The target is a bacterial endonuclease domain-containing protein.

Target sequence: MDAGRIRGTTPNIVAAARQLRQNLTPAEKILWEALKKRQLKGWKFRIQPPIESFIVDFYCPEYRLVIELDGGIHDRQVEYDAARTEKLNQLGYRVIRFRNREVMTNLSRVLQQISHTIEN

Starting binder sequence: SSERRRDQRLLARLQRKALGTWNQAVPVWERMAAAEEPSRADQAEFLRLARRYVSYHLQAFRVQERLARQQ

In silico complex, binder last:
Amino acid sequence: MDAGRIRGTTPNIVAAARQLRQNLTPAEKILWEALKKRQLKGWKFRIQPPIESFIVDFYCPEYRLVIELDGGIHDRQVEYDAARTEKLNQLGYRVIRFRNREVMTNLSRVLQQISHTIEN
Amino acid sequence: SSERRRDQRLLARLQRKALGTWNQAVPVWERMAAAEEPSRADQAEFLRLARRYVSYHLQAFRVQERLARQQ
Repeated sequence: MDAGRIRGTTPNIVAAARQLRQNLTPAEKILWEALKKRQLKGWKFRIQPPIESFIVDFYCPEYRLVIELDGGIHDRQVEYDAARTEKLNQLGYRVIRFRNREVMTNLSRVLQQISHTIEN
Repeated sequence: SSERRRDQRLLARLQRKALGTWNQAVPVWERMAAAEEPSRADQAEFLRLARRYVSYHLQAFRVQERLARQQ
């Protein structure tokens, strides 16, 4: 019953976000190293913040931009990602997704796509 | 122009260095992924390589931005 969502108050969400940040994947670590400290054109990003009822991978508040890293492809995973993106879009967020491999093998292209999304 | 050609050579060099760093990081990451508890040495080495990889790609991004303005 309580497996599908972090329940309770703000402390439960904060504890879950803290736990996720302690166990970042290699791709998450790599992208965060590039985004933290306003290194990408001075834009501020947050890592794994709670946004609405979700915990997203990265978020730029100024442009309401959500960035998500996808690690694999399963039919169920694809459907969940599409529904999640649709919900965030309806709430006024822009969502872009990258495969972990893109981050780990061509980070500068990932950064170019983020920059293009923000500036267009 | 000579400046555009210089930036193109710099970009290629940065991309080669980033690829070389990635190739060093892969075996470290594979050891960590296979272990139930990755060693502190492997974790430190991966972070070191990741930071270097990121540095090359941030530099490459800036060169790419400069090249785009030179069109």

All structures and binding outcomes described here are computational predictions, not experimental measurements.

The first mutant, Phe61→Arg + Gln64→Asp, alters helix 2 of the starting binder, which serves as the current lead. Phe61 lies against target Leu40, Lys41, Leu111, Gln112 and Ser115, and binder Gln64 also touches target Gln112. Predicted affinity is far lower, and no reliable bound arrangement emerges. Placing a charge where a phenyl ring covered leucines is a likely cause, although the replacements are not tested separately.

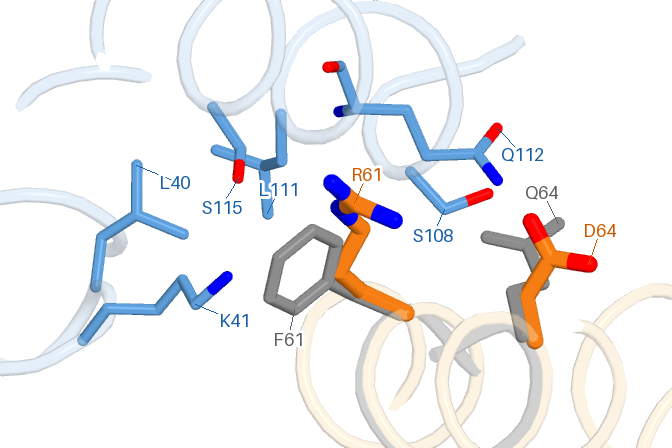
Phe61→Arg + Gln64→Asp overlaid on the lead's pose, with old side chains in gray, new ones in orange, and target Leu40, Lys41, Ser108, Leu111, Gln112 and Ser115 in blue. Only one of the repeated predictions is pictured each time, with dashes for its possible hydrogen bonds; the text goes by what most predictions agree on, which may be fewer bonds.

His57→Leu + Phe61→Glu changes the same phenylalanine and a histidine one turn earlier. His57 contacts target Asn106, Leu107 and Ser108, hydrogen bonding to the serine's backbone and side chain. This mutant ranks far worse and cannot be placed on the target with confidence. Leucine has no polar group to offer the serine, and glutamate probably suits the nonpolar part of the Phe61 site poorly.

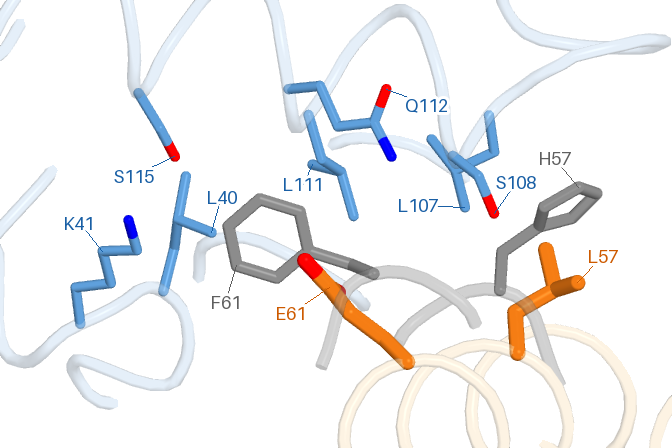
His57→Leu + Phe61→Glu with target Leu40, Lys41, Leu107, Ser108, Leu111, Gln112 and Ser115.

In Leu58→Ser + Phe61→Ile, the phenylalanine is replaced along with its helix 2 neighbor Leu58, which rests on target Gln39 and Leu111. Computed binding goes down sharply, and the binder's position becomes uncertain. Both original residues meet target Leu111, so shrinking them together may dismantle a shared hydrophobic patch.

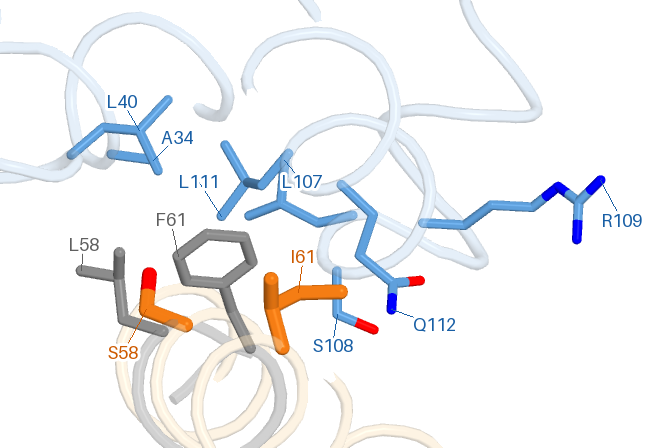
Leu58→Ser + Phe61→Ile overlaid on the lead's pose, near target residues including Ala34, Leu40, Leu111 and Gln112.

Phe46→Tyr adds a hydroxyl to a helix 2 ring that sits against target Pro26. The replacement is predicted to be deleterious. Tyr46 keeps the proline contact, hydrogen bonds to its backbone and reaches target Lys29, while binder Tyr53 loses its bond to target Val103 and its packing against Leu107. The new bond may not repay the cost of stripping water from the hydroxyl, but the contacts do not establish a cause.

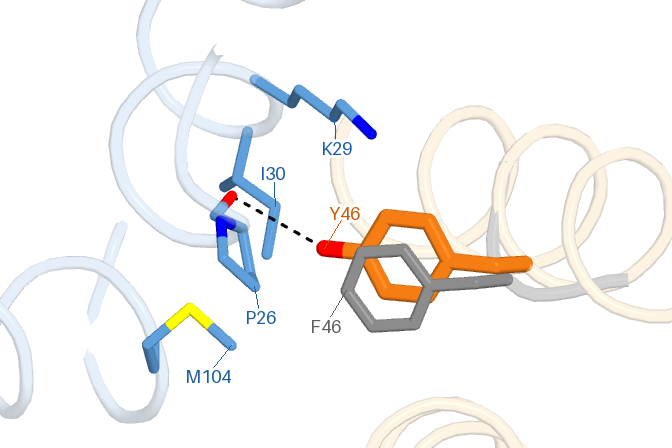
Phe46→Tyr beside target Pro26, Lys29, Ile30 and Met104.

Tyr53→Phe removes a hydroxyl midway along helix 2. Tyr53 contacts target Ile30, Met104 and Leu107 and hydrogen bonds to the backbone of Val103, Met104 and Thr105. Predicted affinity is essentially unchanged, and the current lead is kept. Phe53 preserves the nonpolar contacts without the hydrogen bonds, suggesting that the ring supplies most of this position's value.

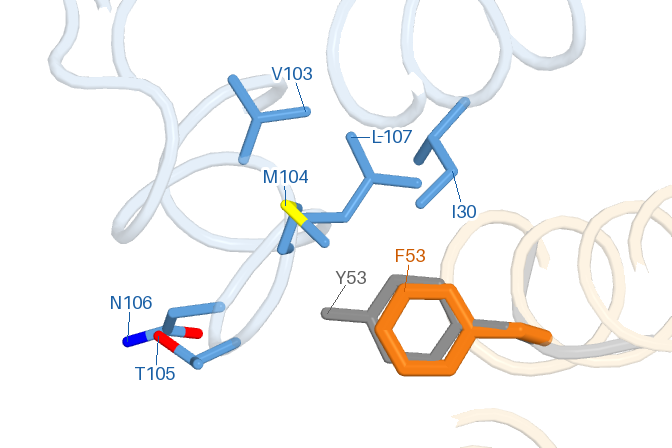
Tyr53→Phe with target Ile30 and the segment from Val103 to Leu107.

Phe61→Leu puts a smaller hydrophobic side chain in place of the ring that spans from target Leu40 and Lys41, in a loop, to Leu111, Gln112 and Ser115, in a helix. It is expected to reduce affinity greatly. Leu61 reaches only target Gln112. Binder Leu58 and Gln64 also lose their respective contacts with target Leu111 and Gln112, and binder Tyr53 loses its bond to target Val103. Hydrophobicity alone appears insufficient here, and the size and flat shape of the ring probably help seat the surrounding helix.

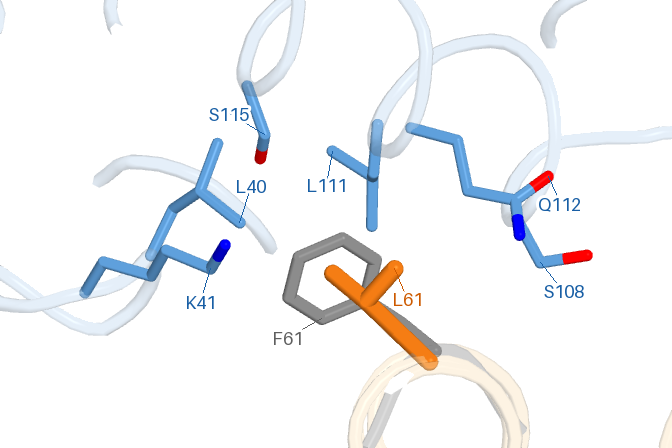
Phe61→Leu among target Leu40, Lys41, Ser108, Leu111, Gln112 and Ser115.

Tyr53→Leu + Glu65→Gln replaces the ring over target Ile30, Met104 and Leu107, together with a glutamate late in helix 2 that forms a salt bridge with target Lys41. The mutant ranks worse. Leu53 only grazes target Ile30 and Met104, Gln65 hydrogen bonds to the lysine, and binder His57 loses its bond to the side chain of target Ser108. Thinner packing, loss of the charge pair, or both could be responsible.

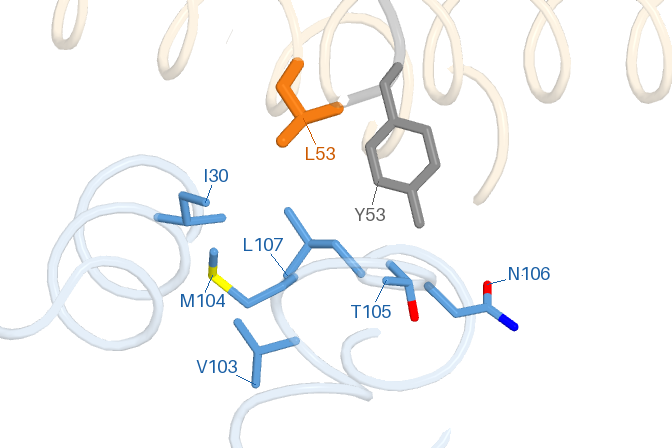
Tyr53→Leu with target Ile30 and the segment from Val103 to Leu107.

Leu47→Ala shortens a helix 2 residue in marginal contact with target Glu33. The change is predicted to be neutral and is not retained. Ala47 has no persistent target contact, and binder Arg51 loses both its salt bridge to target Glu33 and its proximity to the like-charged target Lys36. These electrostatic changes may offset each other, or each may be minor.

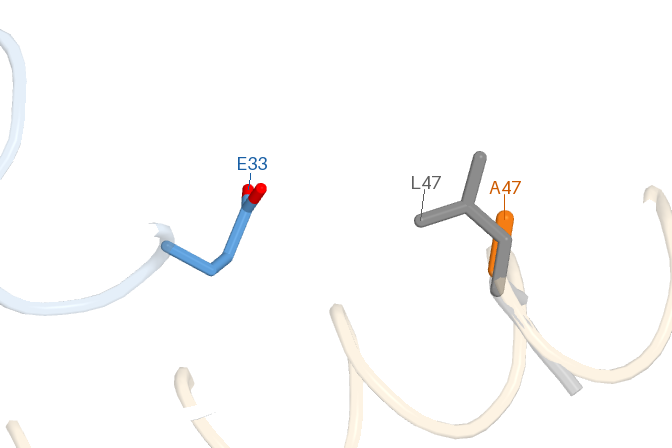
Leu47→Ala near target Glu33.

Val54→Phe + His57→Gln combines replacements at the center of helix 2. Val54 nestles among target Ile30, Glu33, Ala34 and Leu107, while His57 bonds to target Ser108. Predicted affinity is much lower, with no dependable model of the complex. A phenyl ring may be too large for the space that valine fills, though a contribution from Gln57 cannot be excluded.

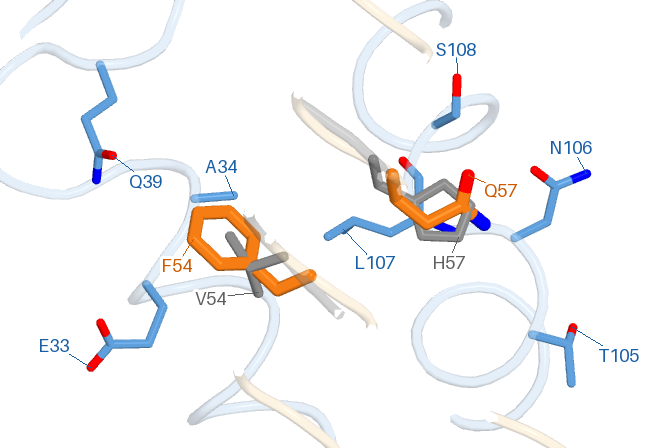
Val54→Phe + His57→Gln with target Glu33, Ala34, Gln39 and Thr105 through Ser108.

Ser55→Ala changes a helix 2 position that has no lasting contact with the target. Computed binding stays about level, so the current lead stands. Alanine is likewise out of contact, and its greater helix propensity brings no evident advantage.

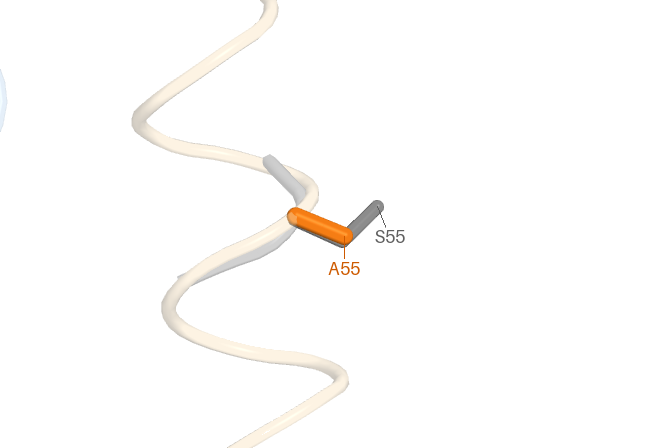
Ser55→Ala, with no target residue close enough to be drawn.

Leu10→Arg + Gln64→Asn pairs a helix 1 position outside the interface with the glutamine that touches target Gln112. This mutant ranks about the same and is set aside. Arg10 stays clear of the target, and Asn64 still meets target Gln112, so a shorter amide seems adequate there.

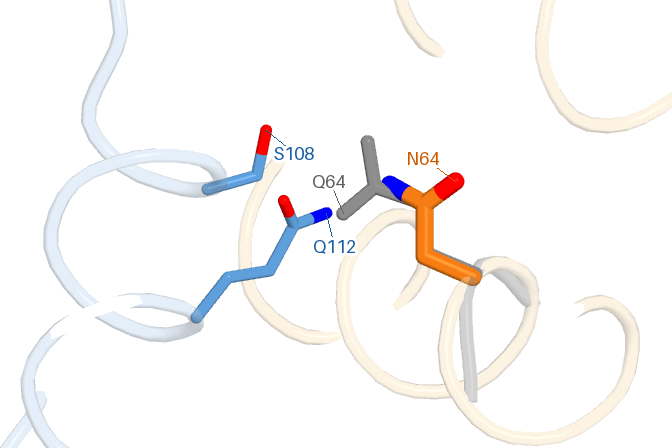
Gln64→Asn beside target Ser108 and Gln112.

Ala60→Ile enlarges a helix 2 side chain that only brushes target Ser108. The replacement is expected to enhance affinity, and this mutant becomes the current lead. Ile60 packs against the serine, plausibly filling space that alanine leaves open. The gain comes even though binder Tyr53 gives up its bond to target Val103 and its contact with Leu107.

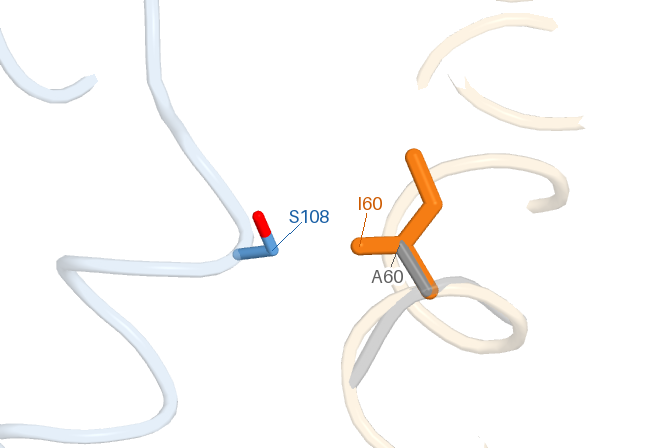
Ala60→Ile next to target Ser108.

Arg40→Pro + His57→Asn is made on the Ile60 background. Arg40, at the start of helix 2, has no stable target partner, whereas His57 lies along target Asn106, Leu107 and Ser108. Computed binding goes up, and both replacements pass into the current lead. Asn57 retains contact with target Leu107 and Ser108, including the bond to the serine backbone, and Pro40 remains outside the interface. The compact amide may fit more easily, or proline may stabilize the start of the helix, but the pair does not reveal which matters.

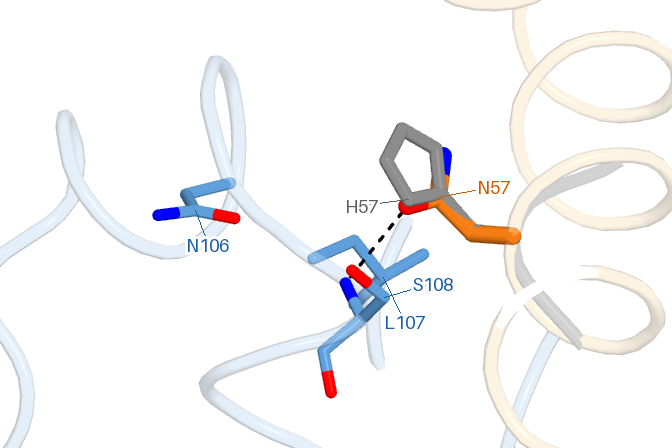
His57→Asn with target Asn106, Leu107 and Ser108.

Tyr53→Phe is now applied to this lead, in which the tyrosine rests on target Met104 and bonds to the backbone of Met104 and Thr105. The replacement is again predicted to be neutral, and tyrosine stays. Phe53 contacts target Ile30 and Leu107 instead, while binder Arg51 and Asn57 lose packing against target Glu33 and Ser108, respectively. Either aromatic ring appears able to serve at this position.

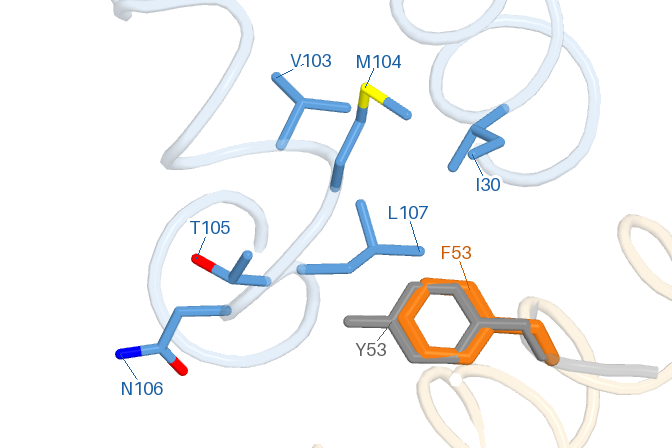
Tyr53→Phe in the updated lead, with target Ile30 and Val103 through Leu107.

Gln43→Glu introduces a negative charge early in helix 2, where the glutamine makes no sustained target contact. Predicted affinity is about the same, and the replacement is not carried forward. Glu43 finds no steady partner either, which probably explains the tolerance. Binder Tyr53 loses its bond to the backbone of target Thr105 without apparent cost.

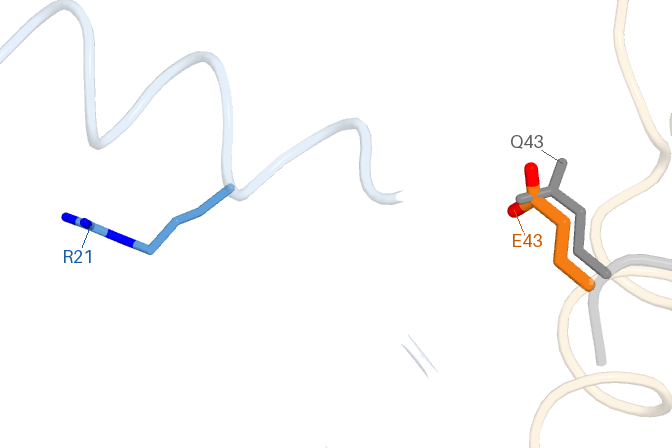
Gln43→Glu with target Arg21.

Glu65→Met exchanges the salt bridge partner of target Lys41 for an uncharged, flexible side chain. Computed binding goes down. Met65 lies against target Gln112 instead, while binder Tyr53 loses its bond to target Thr105 and binder Asn57 its packing against target Ser108. The new contact seemingly cannot compensate for the attraction between carboxylate and lysine, a reading consistent with the earlier mutant containing Gln65.

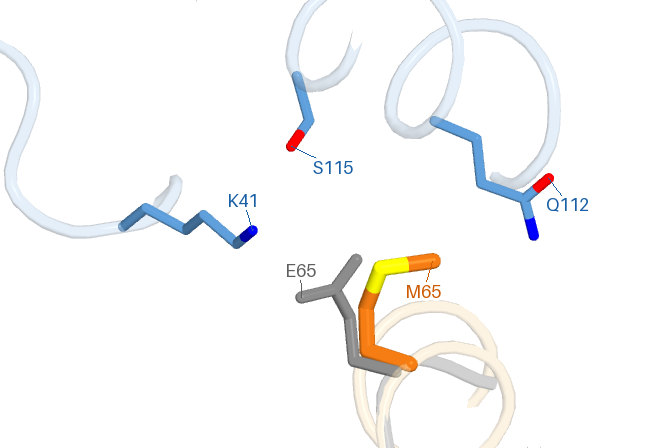
Glu65→Met near target Lys41, Gln112 and Ser115.

Val54→Tyr + Gln64→His replaces the valine enclosed by target Ile30, Glu33, Ala34 and Leu107, and the glutamine that now hydrogen bonds to target Gln112. The combination is predicted to be strongly deleterious and yields no trustworthy binding geometry. As with Phe54, crowding by an aromatic ring is a reasonable inference, although neither ring is tested without a second replacement.

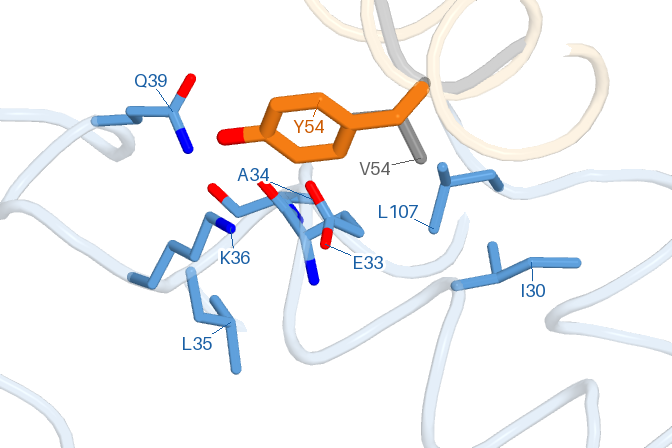
Val54→Tyr overlaid on the lead's pose, with target Ile30, Glu33 through Lys36, Gln39 and Leu107.

Ala50→Met extends a helix 2 residue that scarcely reaches target Ile30. The mutant ranks level with the current lead and does not displace it. Met50 contacts target Lys29 and Ile30, but binder Phe46 loses its packing against target Pro26, and binder Tyr53 its bond to target Thr105. The added bulk may simply trade one interaction for another.

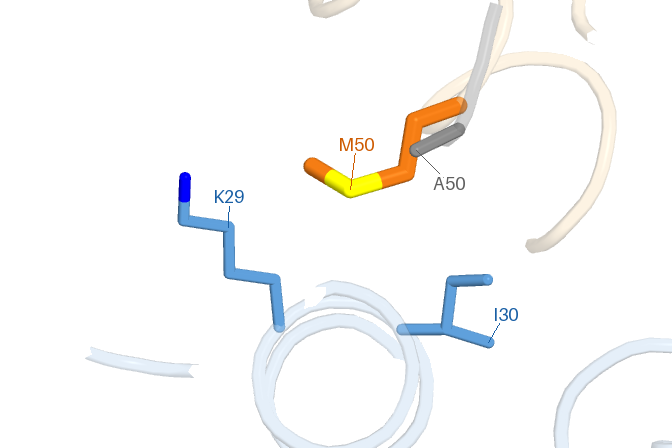
Ala50→Met beside target Lys29 and Ile30.

Trp22→His places a smaller, more polar ring on helix 1, where tryptophan leans on target Met104 and Thr105. Predicted affinity is higher, and the replacement joins the current lead. His22 keeps the threonine contact and hydrogen bonds to the backbone of target Met104, while binder Tyr53 gains bonds to the backbone of target Asn106 and Leu107. Histidine may suit the backbone groups exposed at the end of this target helix, and may also let the tyrosine settle more favorably.

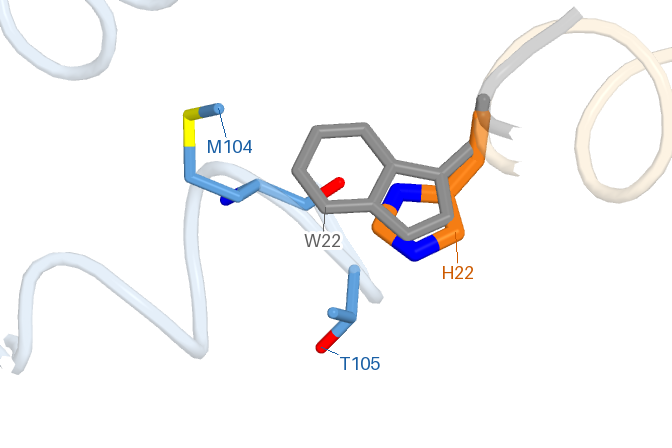
Trp22→His with target Met104 and Thr105.

The best design overall carries Trp22→His + Arg40→Pro + His57→Asn + Ala60→Ile. It ranks far better than the starting binder, and its interface is predicted with confidence.

Final binder sequence: SSERRRDQRLLARLQRKALGTHNQAVPVWERMAAAEEPSPADQAEFLRLARRYVSYNLQIFRVQERLARQQ

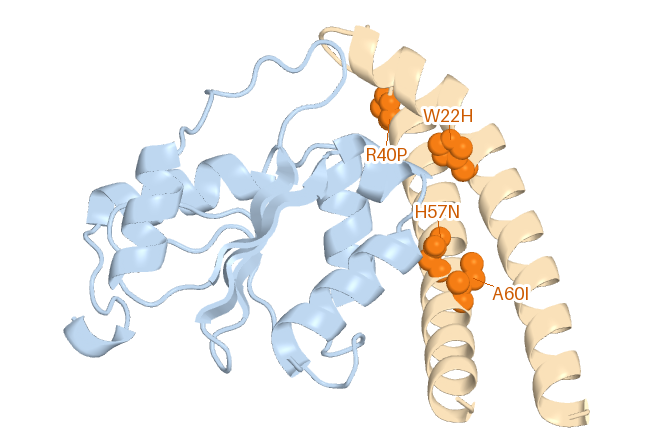
The final complex, with the target in pale blue, the binder in pale orange and side chains that differ from the start as orange spheres.

Against this target, the predictions favor a closely fitted hydrophobic face on binder helix 2. Position 61 is best served by phenylalanine, which bridges target Leu40 and Leu111 with Leu58 alongside. Position 53 appears to need an aromatic ring near target Ile30, Met104 and Leu107, with the hydroxyl optional. A compact valine suits position 54, phenylalanine is preferred to tyrosine at position 46 over target Pro26, and isoleucine is preferred to alanine at position 60 against target Ser108.

Around this face, the favored polar residues are histidine at position 22 for the backbone of target Met104 and glutamate at position 65 for target Lys41. Asparagine at position 57 maintains a bond to the backbone of target Ser108, although its predicted benefit is seen only together with binder Pro40. The replacements tried at binder positions 10, 43, 47, 50 and 55, like asparagine at 64, make little difference. The predictions argue against a smaller side chain at position 61 and against losing the negative charge at 65. On the less direct evidence of paired replacements, they also disfavor a charge at 61, a bulky ring at 54 and loss of the ring at 53.